The target is the archaeal DNA/RNA-binding protein Alba: MSEERRIIFIGKKPLHAYVRAVVMAMEEGERAIQLVARGATISRAVDVAEVCRRRNGHIAQGLPETVAIEHLECGSEELPTDEGKMRTVSVLKINLTGSGDVPQAEEE

The starting design is a 65-residue minibinder: SDEEELEELKRELVRAVKAGGNKKLASLMLRFIYDIKNDPDLSSKEKIEELKELQEQYEEKKARQ

A model of the two together, with the target as the first chain:
Amino acid sequence: MSEERRIIFIGKKPLHAYVRAVVMAMEEGERAIQLVARGATISRAVDVAEVCRRRNGHIAQGLPETVAIEHLECGSEELPTDEGKMRTVSVLKINLTGSGDVPQAEEE
Amino acid sequence: SDEEELEELKRELVRAVKAGGNKKLASLMLRFIYDIKNDPDLSSKEKIEELKELQEQYEEKKARQ
């Protein structure tokens, strides 16, 4: 079986809400995260992963020294519609792993 | 007004975070609050939405302790 990873489902919230969720989880010690996104939110999941990997901006300062995108898995799922038919939706799963020290927020 | 609501929400969250007793979490939350408040690309309504979301994230994390 795969490693146990904290799953964060990427939906329609602002991009930085998901980045904050990753920062909070990794600050708590959960270094293995999986982002899961379907359909239109897939691009947002990639954006979240890249903000974390690049440590882009002040928001990412709480992340471990290195955040790696270790694995990408894409696929399809069939979901029922309100009309009883099945529709195919794209799915992306992104494995993030944090390593190294977490910078300490200081002096305040 | 939206600006008044934003300022009140910010003050309420800062107060709660400082009173919570977790220095590392408080420091992280204050950083997030600052980033939202000073984001030049967000309207006041958008900042309010982000602070409400942050408040939910804070309460969830605090409850796990």
């Amino acid at each position: 079986m795969s490693e146990e990873r904290r799953i964060i489902f990427i939906g329609k919230k602002p991009l930085h809400a998901y980045v904050r969720a990753v920062v909070m989880a990794m600050e708590e010690g959960e270094r293995a995260i999986q982002l899961v996104a379907r359909g239109a939110t897939i691009s947002r999941a990639v954006d979240v992963a890249e903000v974390c990997r690049r440590r882009n901006g002040h928001i990412a300062q709480g992340l471990p020294e290195t955040v790696a995108i270790e694995h990408l898995e894409c696929g399809s799922e069939e979901l029922p519609t309100d009309e009883g038919k099945m529709r195919t939706v794209s799915v992306l799963k992104i494995n993030l792993t944090g390593s190294g020290d977490v910078p300490q927020a200081e002096e305040e | 007004s939206d600006e008044e609501e934003l300022e009140e929400l910010k003050r309420e969250l800062v107060r709660a975070v400082k009173a919570g007793g977790n220095k590392k979490l408080a420091s992280l939350m204050l950083r997030f609050i600052y980033d939202i408040k000073n984001d030049p690309d967000l309207s006041s309504k958008e900042k309010i939405e982000e602070l409400k979301e942050l408040q939910e994230q804070y309460e969830e994390k605090k409850a796990r302790q």

The site is mostly helical. Binder helix 2 lays L28, M29 and F32 over a hydrophobic patch formed by target V23, M24 and I59, while helix 3 forms salt bridges with target K13, R20, E27 and E28. All structures and changes in binding described here are computed, and none has been checked by experiment. Each variant is compared with the parent, the best design so far, and its mutations are kept only where stated.

What does I36->D + R64->Y do? Binder I36 grazes target R20, while R64 forms a salt bridge with target E28 and sits near the like-charged target R6.

Result: The variant is expected to be a weaker binder, and it cannot be placed reliably on Alba. Losing either a hydrophobic side chain or the salt bridge could be responsible.

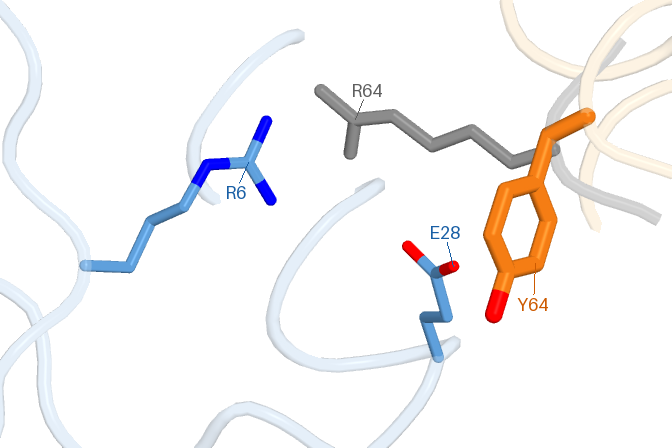
R64->Y overlaid on the parent's pose, with the old side chain gray, the new one orange, and target R6 and E28 blue. Here and below, any dashes link polar atoms that lie close in one sampled model; the text counts only contacts that most of the models share.

How does E50->F + R64->W fare? Binder E50 touches target P14 and pairs with target R20, and R64 pairs with target E28.

Result: A weaker binder is expected, with no dependable binding position. Aromatic rings probably cannot substitute for these charge pairs.

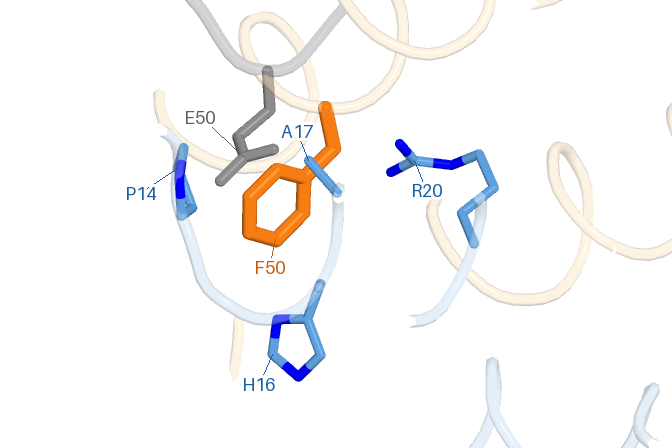
E50->F with target P14, H16, A17 and R20.

What about Y34->R? Binder Y34, on helix 2, has no stable contact with Alba.

Result: Predicted binding is about the same. The arginine finds no steady partner either, which may explain the tolerance.

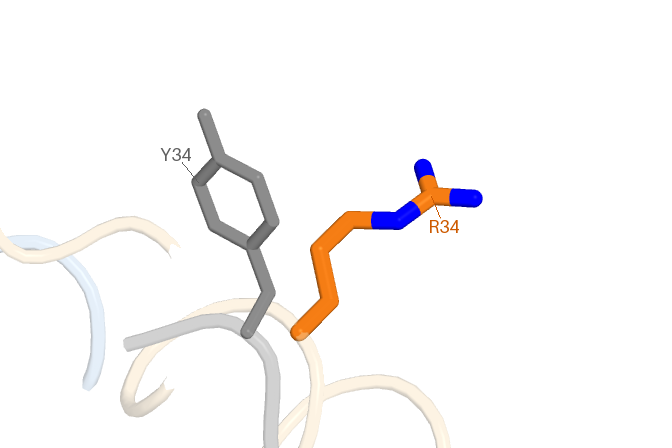
Y34->R, with no target residue close enough to draw.

What follows from K24->R + S27->A? On binder helix 2, K24 brushes target E27, and S27 brushes target A105 and E106.

Result: This variant is expected to be a stronger binder and becomes the parent. R24 forms a salt bridge with target E27, A27 rests against target A105 and E106, and binder K23 reaches target E107. Either the charge pair or the closer fit against the loop could account for the gain.

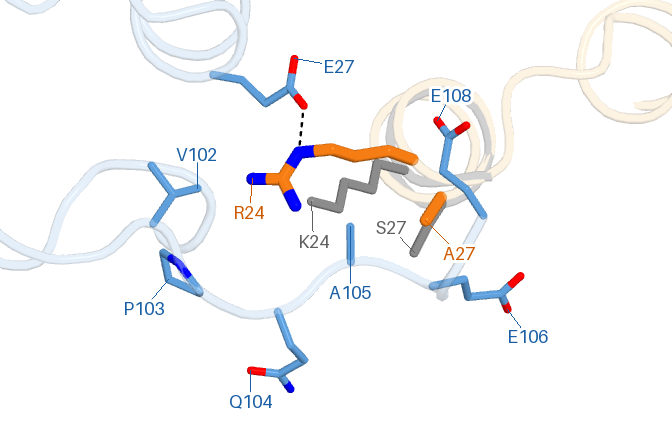
K24->R + S27->A with target E27 and loop residues including A105 and E106.

Does E4->A + L28->M change anything? Binder E4, on helix 1, has no lasting target contact, while L28 lies against target M24 and E27.

Result: The variant is expected to bind about as well as the parent. M28 touches the same residues as the leucine.

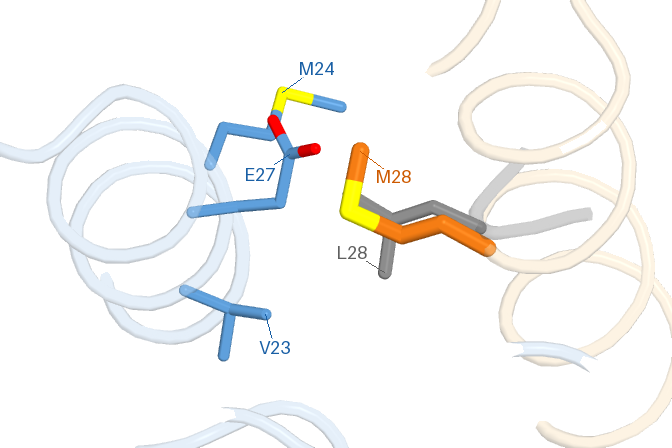
L28->M with target V23, M24 and E27.

What does L9->A do? Binder L9 sits on helix 1, outside the interface.

Result: Little change in binding is expected, and A9 also stays out of contact.

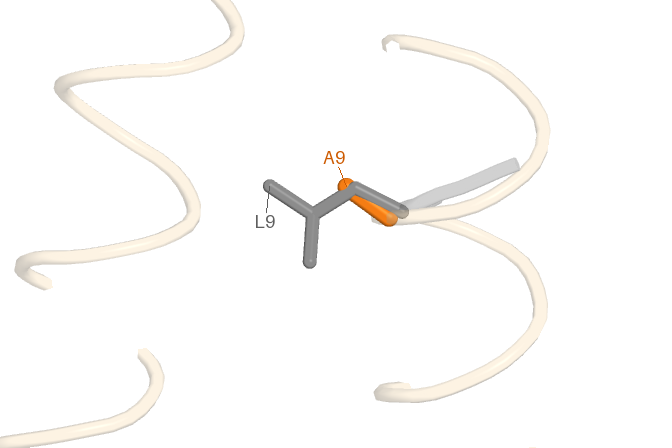
L9->A, with no target residue nearby.

How does M29->F fare? Binder M29 only skims target M24.

Result: The expectation is a weaker binder. F29 presses against target M24, but binder L28 loses its contact there, suggesting that the ring competes with the leucine.

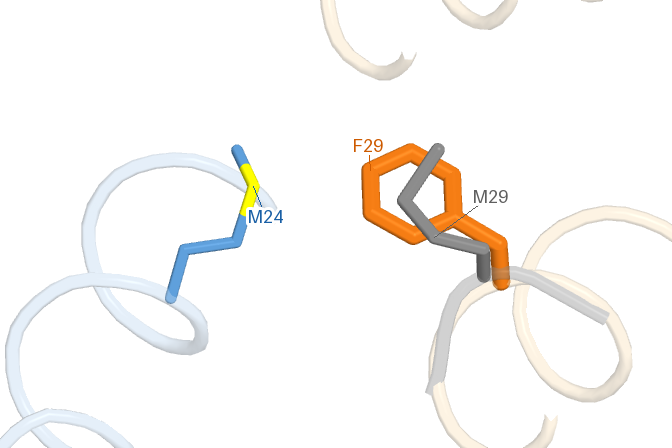
M29->F beside target M24.

What happens with L28->M + M29->F? Binder L28 contacts target M24 and E27, and M29 lightly touches target M24.

Result: The pair is expected to make a much stronger binder and is carried forward. Both new residues meet target M24, and M28 retains target E27. Binder D35 moves from target H58 to a hydrogen bond with target H16, binder Y34 picks up H58, and binder Q57 loses its hydrogen bonds. Flexible, unbranched methionine may accommodate the neighbouring ring where leucine cannot.

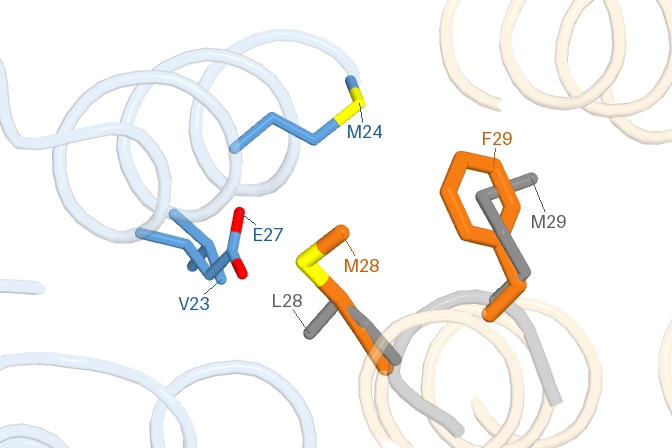
L28->M + M29->F with target V23, M24 and E27.

What about R24->P + M28->A? Binder R24 pairs with target E27, and M28 lies against target M24 and E27.

Result: A much weaker binder is expected, and its placement is uncertain. Proline removes the charge and may distort the helix, while alanine probably leaves a gap.

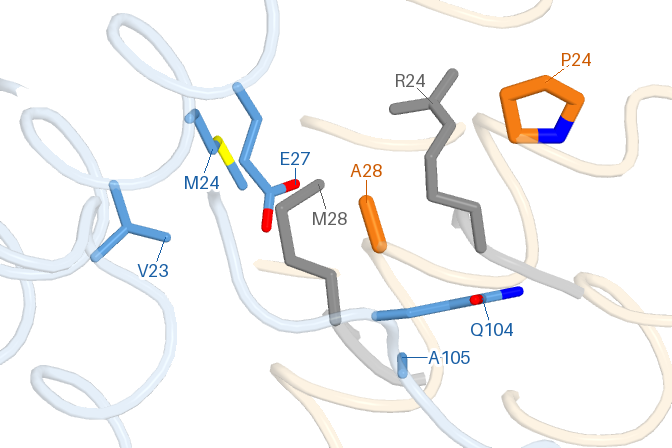
R24->P + M28->A with target V23, M24, E27, Q104 and A105.

What does L6->A + E53->D do? Binder L6, on helix 1, has no steady target contact. E53, on helix 3, lies along target K13 and forms a salt bridge with it.

Result: This is expected to be a weaker binder. D53 keeps the salt bridge but loses the packing, a plausible cause, although A6, still outside the interface, may contribute.

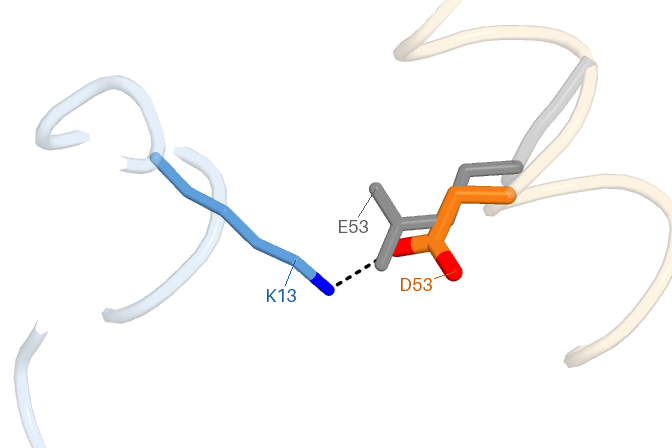
E53->D beside target K13.

How does L9->A fare in the current parent? Binder L9 again makes no stable contact with Alba.

Result: Here it is expected to give a much weaker binder. A9 remains out of contact, yet binder F32 loses target I59 and binder D35 loses target H16. The leucine may support the fold that this parent's interface needs, so tolerance in one background need not transfer to another.

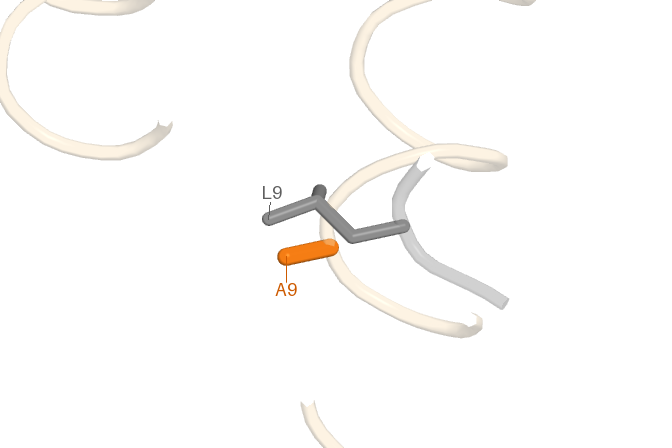
L9->A, with no target residue within drawing range.

What follows from R24->T + F32->Y? Binder R24 pairs with target E27, while F32 nestles among target R20, V23, M24 and I59.

Result: The variant is expected to be a far weaker binder, with no trustworthy binding geometry. A hydroxyl may suit the hydrophobic patch poorly, and threonine cannot form the salt bridge.

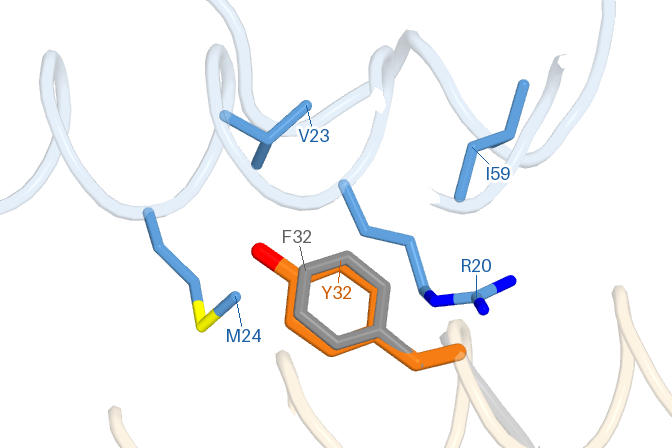
F32->Y overlaid on the parent's pose, with target R20, V23, M24 and I59.

What does E53->D do alone? Binder E53 both packs against and pairs with target K13.

Result: A much weaker binder is expected, even though D53 forms salt bridges with target K13 and R20. Packing against K13 disappears again, suggesting that side-chain length matters more than an added charge pair.

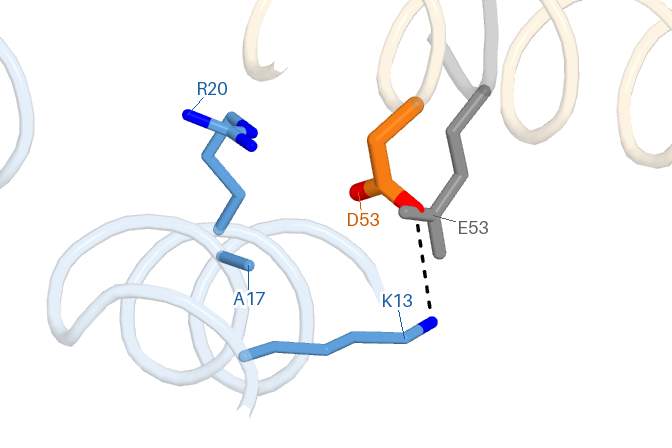
E53->D with target K13, A17 and R20.

How does D39->N fare? Binder D39 sits in a loop and grazes target H16.

Result: It is expected to give a stronger binder, and N39 joins the parent. The neutral asparagine touches target H16 just as lightly, so the contacts do not explain the gain.

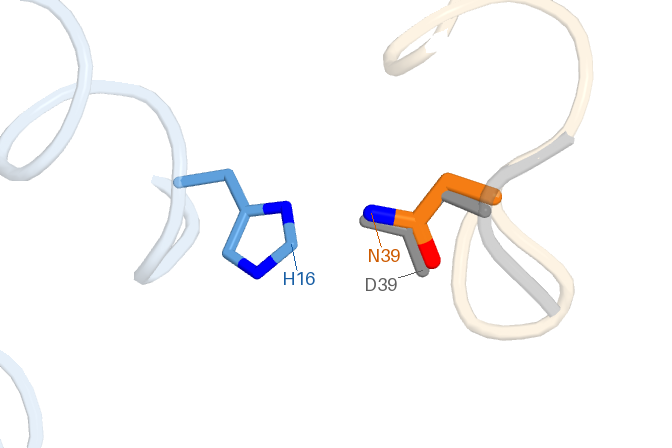
D39->N beside target H16.

What about I36->F? In this parent, binder I36 rests against target R20.

Result: The variant is expected to be a much weaker binder, and no clear binding position emerges. The ring may be too bulky for this space.

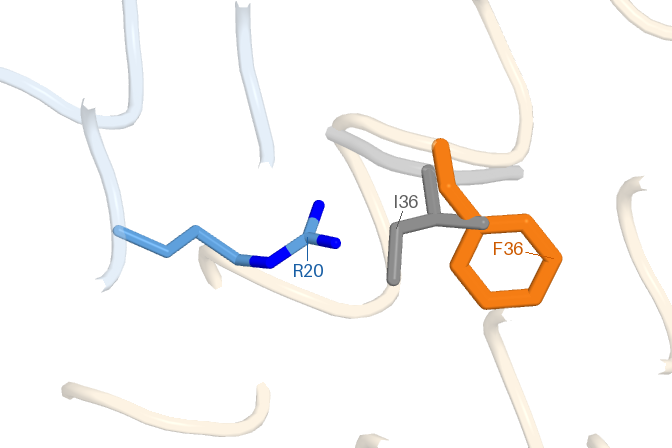
I36->F beside target R20.

What happens with D35->S + E50->D? Binder D35 hydrogen-bonds to target H16, touches target I59 and pairs with target R20. Binder E50 contacts target P14 and also pairs with R20.

Result: A far weaker binder is expected. D50 keeps its partners, but S35 retains only target I59, and binder I36 and L42 lose their packing despite new contacts along helix 3. This points toward position 35, though neither mutation is tested alone.

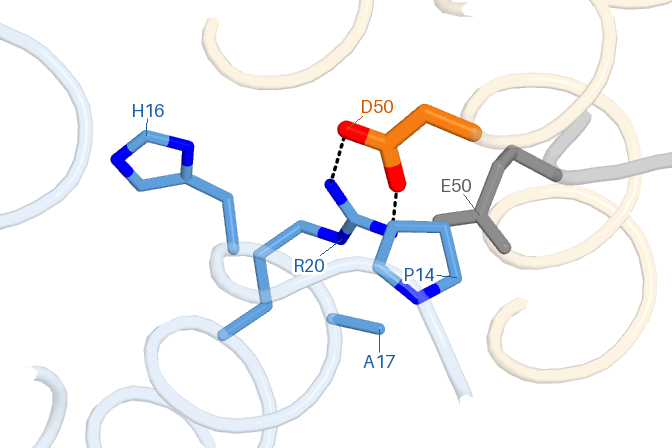
E50->D with target P14, H16, A17 and R20.

What does E53->Q do? Binder E53 still has its packing and salt bridge with target K13.

Result: Expected binding is about unchanged. Q53 loses the salt bridge but preserves the packing, supporting the inference that reach matters more than charge here.

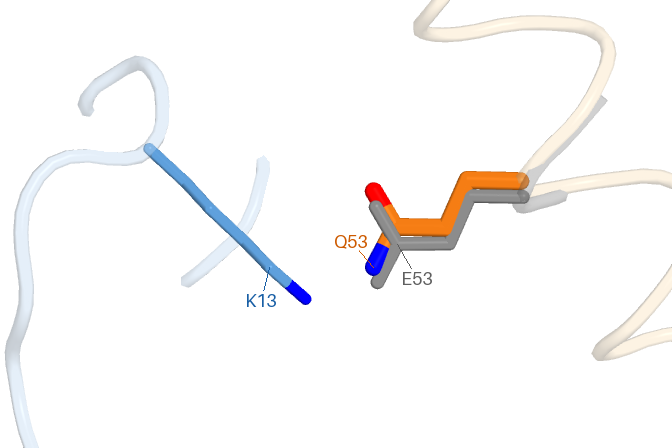
E53->Q beside target K13.

How does R24->H + L42->Q fare? Binder R24 pairs with target E27, and binder loop residue L42 leans on target P14.

Result: This variant is expected to be a weaker binder. H24 touches and hydrogen-bonds to target E27 without a salt bridge, and polar Q42 scarcely reaches P14. Either loss could matter.

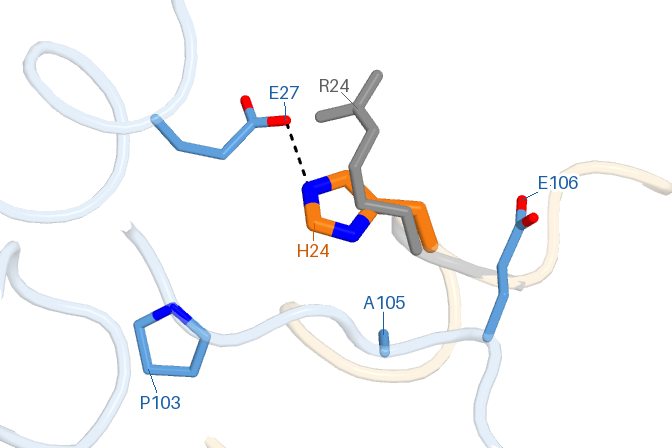
R24->H with target E27, P103, A105 and E106.

What follows from I36->Q + K61->H? Binder I36 contacts target R20, while K61 touches and pairs with target E28.

Result: A much weaker binder is expected, with no reliable placement. Added polarity at position 36, the lost charge at 61, or both may be responsible.

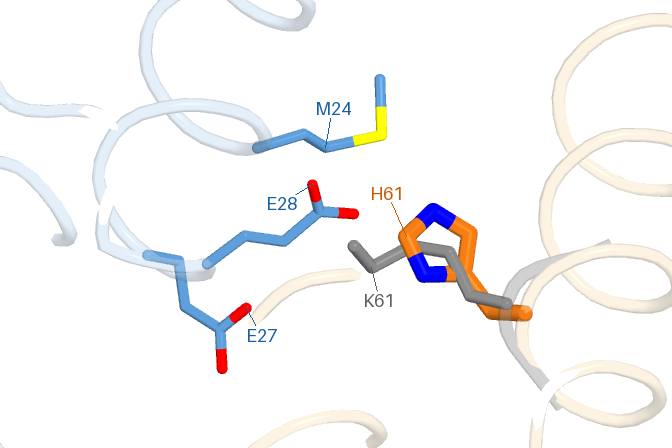
K61->H overlaid on the parent's pose, with target M24, E27 and E28.

The best design carries K24->R + S27->A + L28->M + M29->F + D39->N and is expected to be a much stronger binder than the start, with a confidently modelled interface.

Its sequence is: SDEEELEELKRELVRAVKAGGNKRLAAMFLRFIYDIKNNPDLSSKEKIEELKELQEQYEEKKARQ

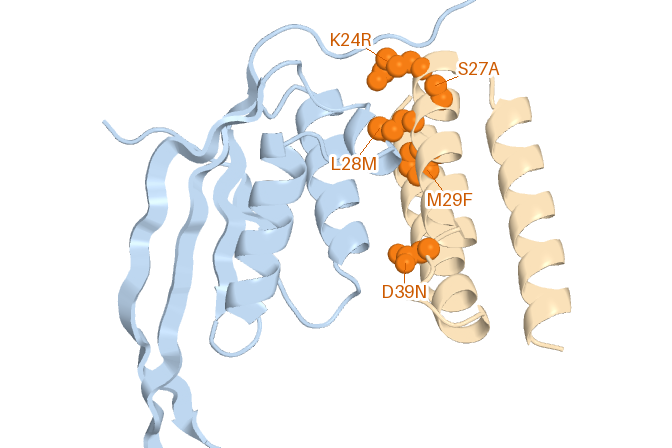
The final complex, with Alba pale blue, the binder pale orange, and side chains that differ from the start as orange spheres.

The predictions favor a hydrophobic centre on binder helix 2, with M28, F29 and F32 together covering target V23, M24 and I59, and I36 against target R20. F29 helps alongside M28 but hurts alongside L28.

Around that centre, they favor complementary charges: binder R24 facing target E27, binder K61 and R64 facing target E28, and binder D35 and E50 facing target R20. The evidence for these comes from combined mutations, as does that for a small A27 against the target loop. Binder position 53 appears to need the reach of glutamate or glutamine toward target K13, and position 39 prefers asparagine to aspartate.

On the binder, the predictions argue against aspartate at 53, phenylalanine at 36, and trimming L9 once M28 and F29 are present. Less directly, they also disfavor proline in helix 2, removing the charge pairs around the centre, and adding polarity at 32, 36 or 42.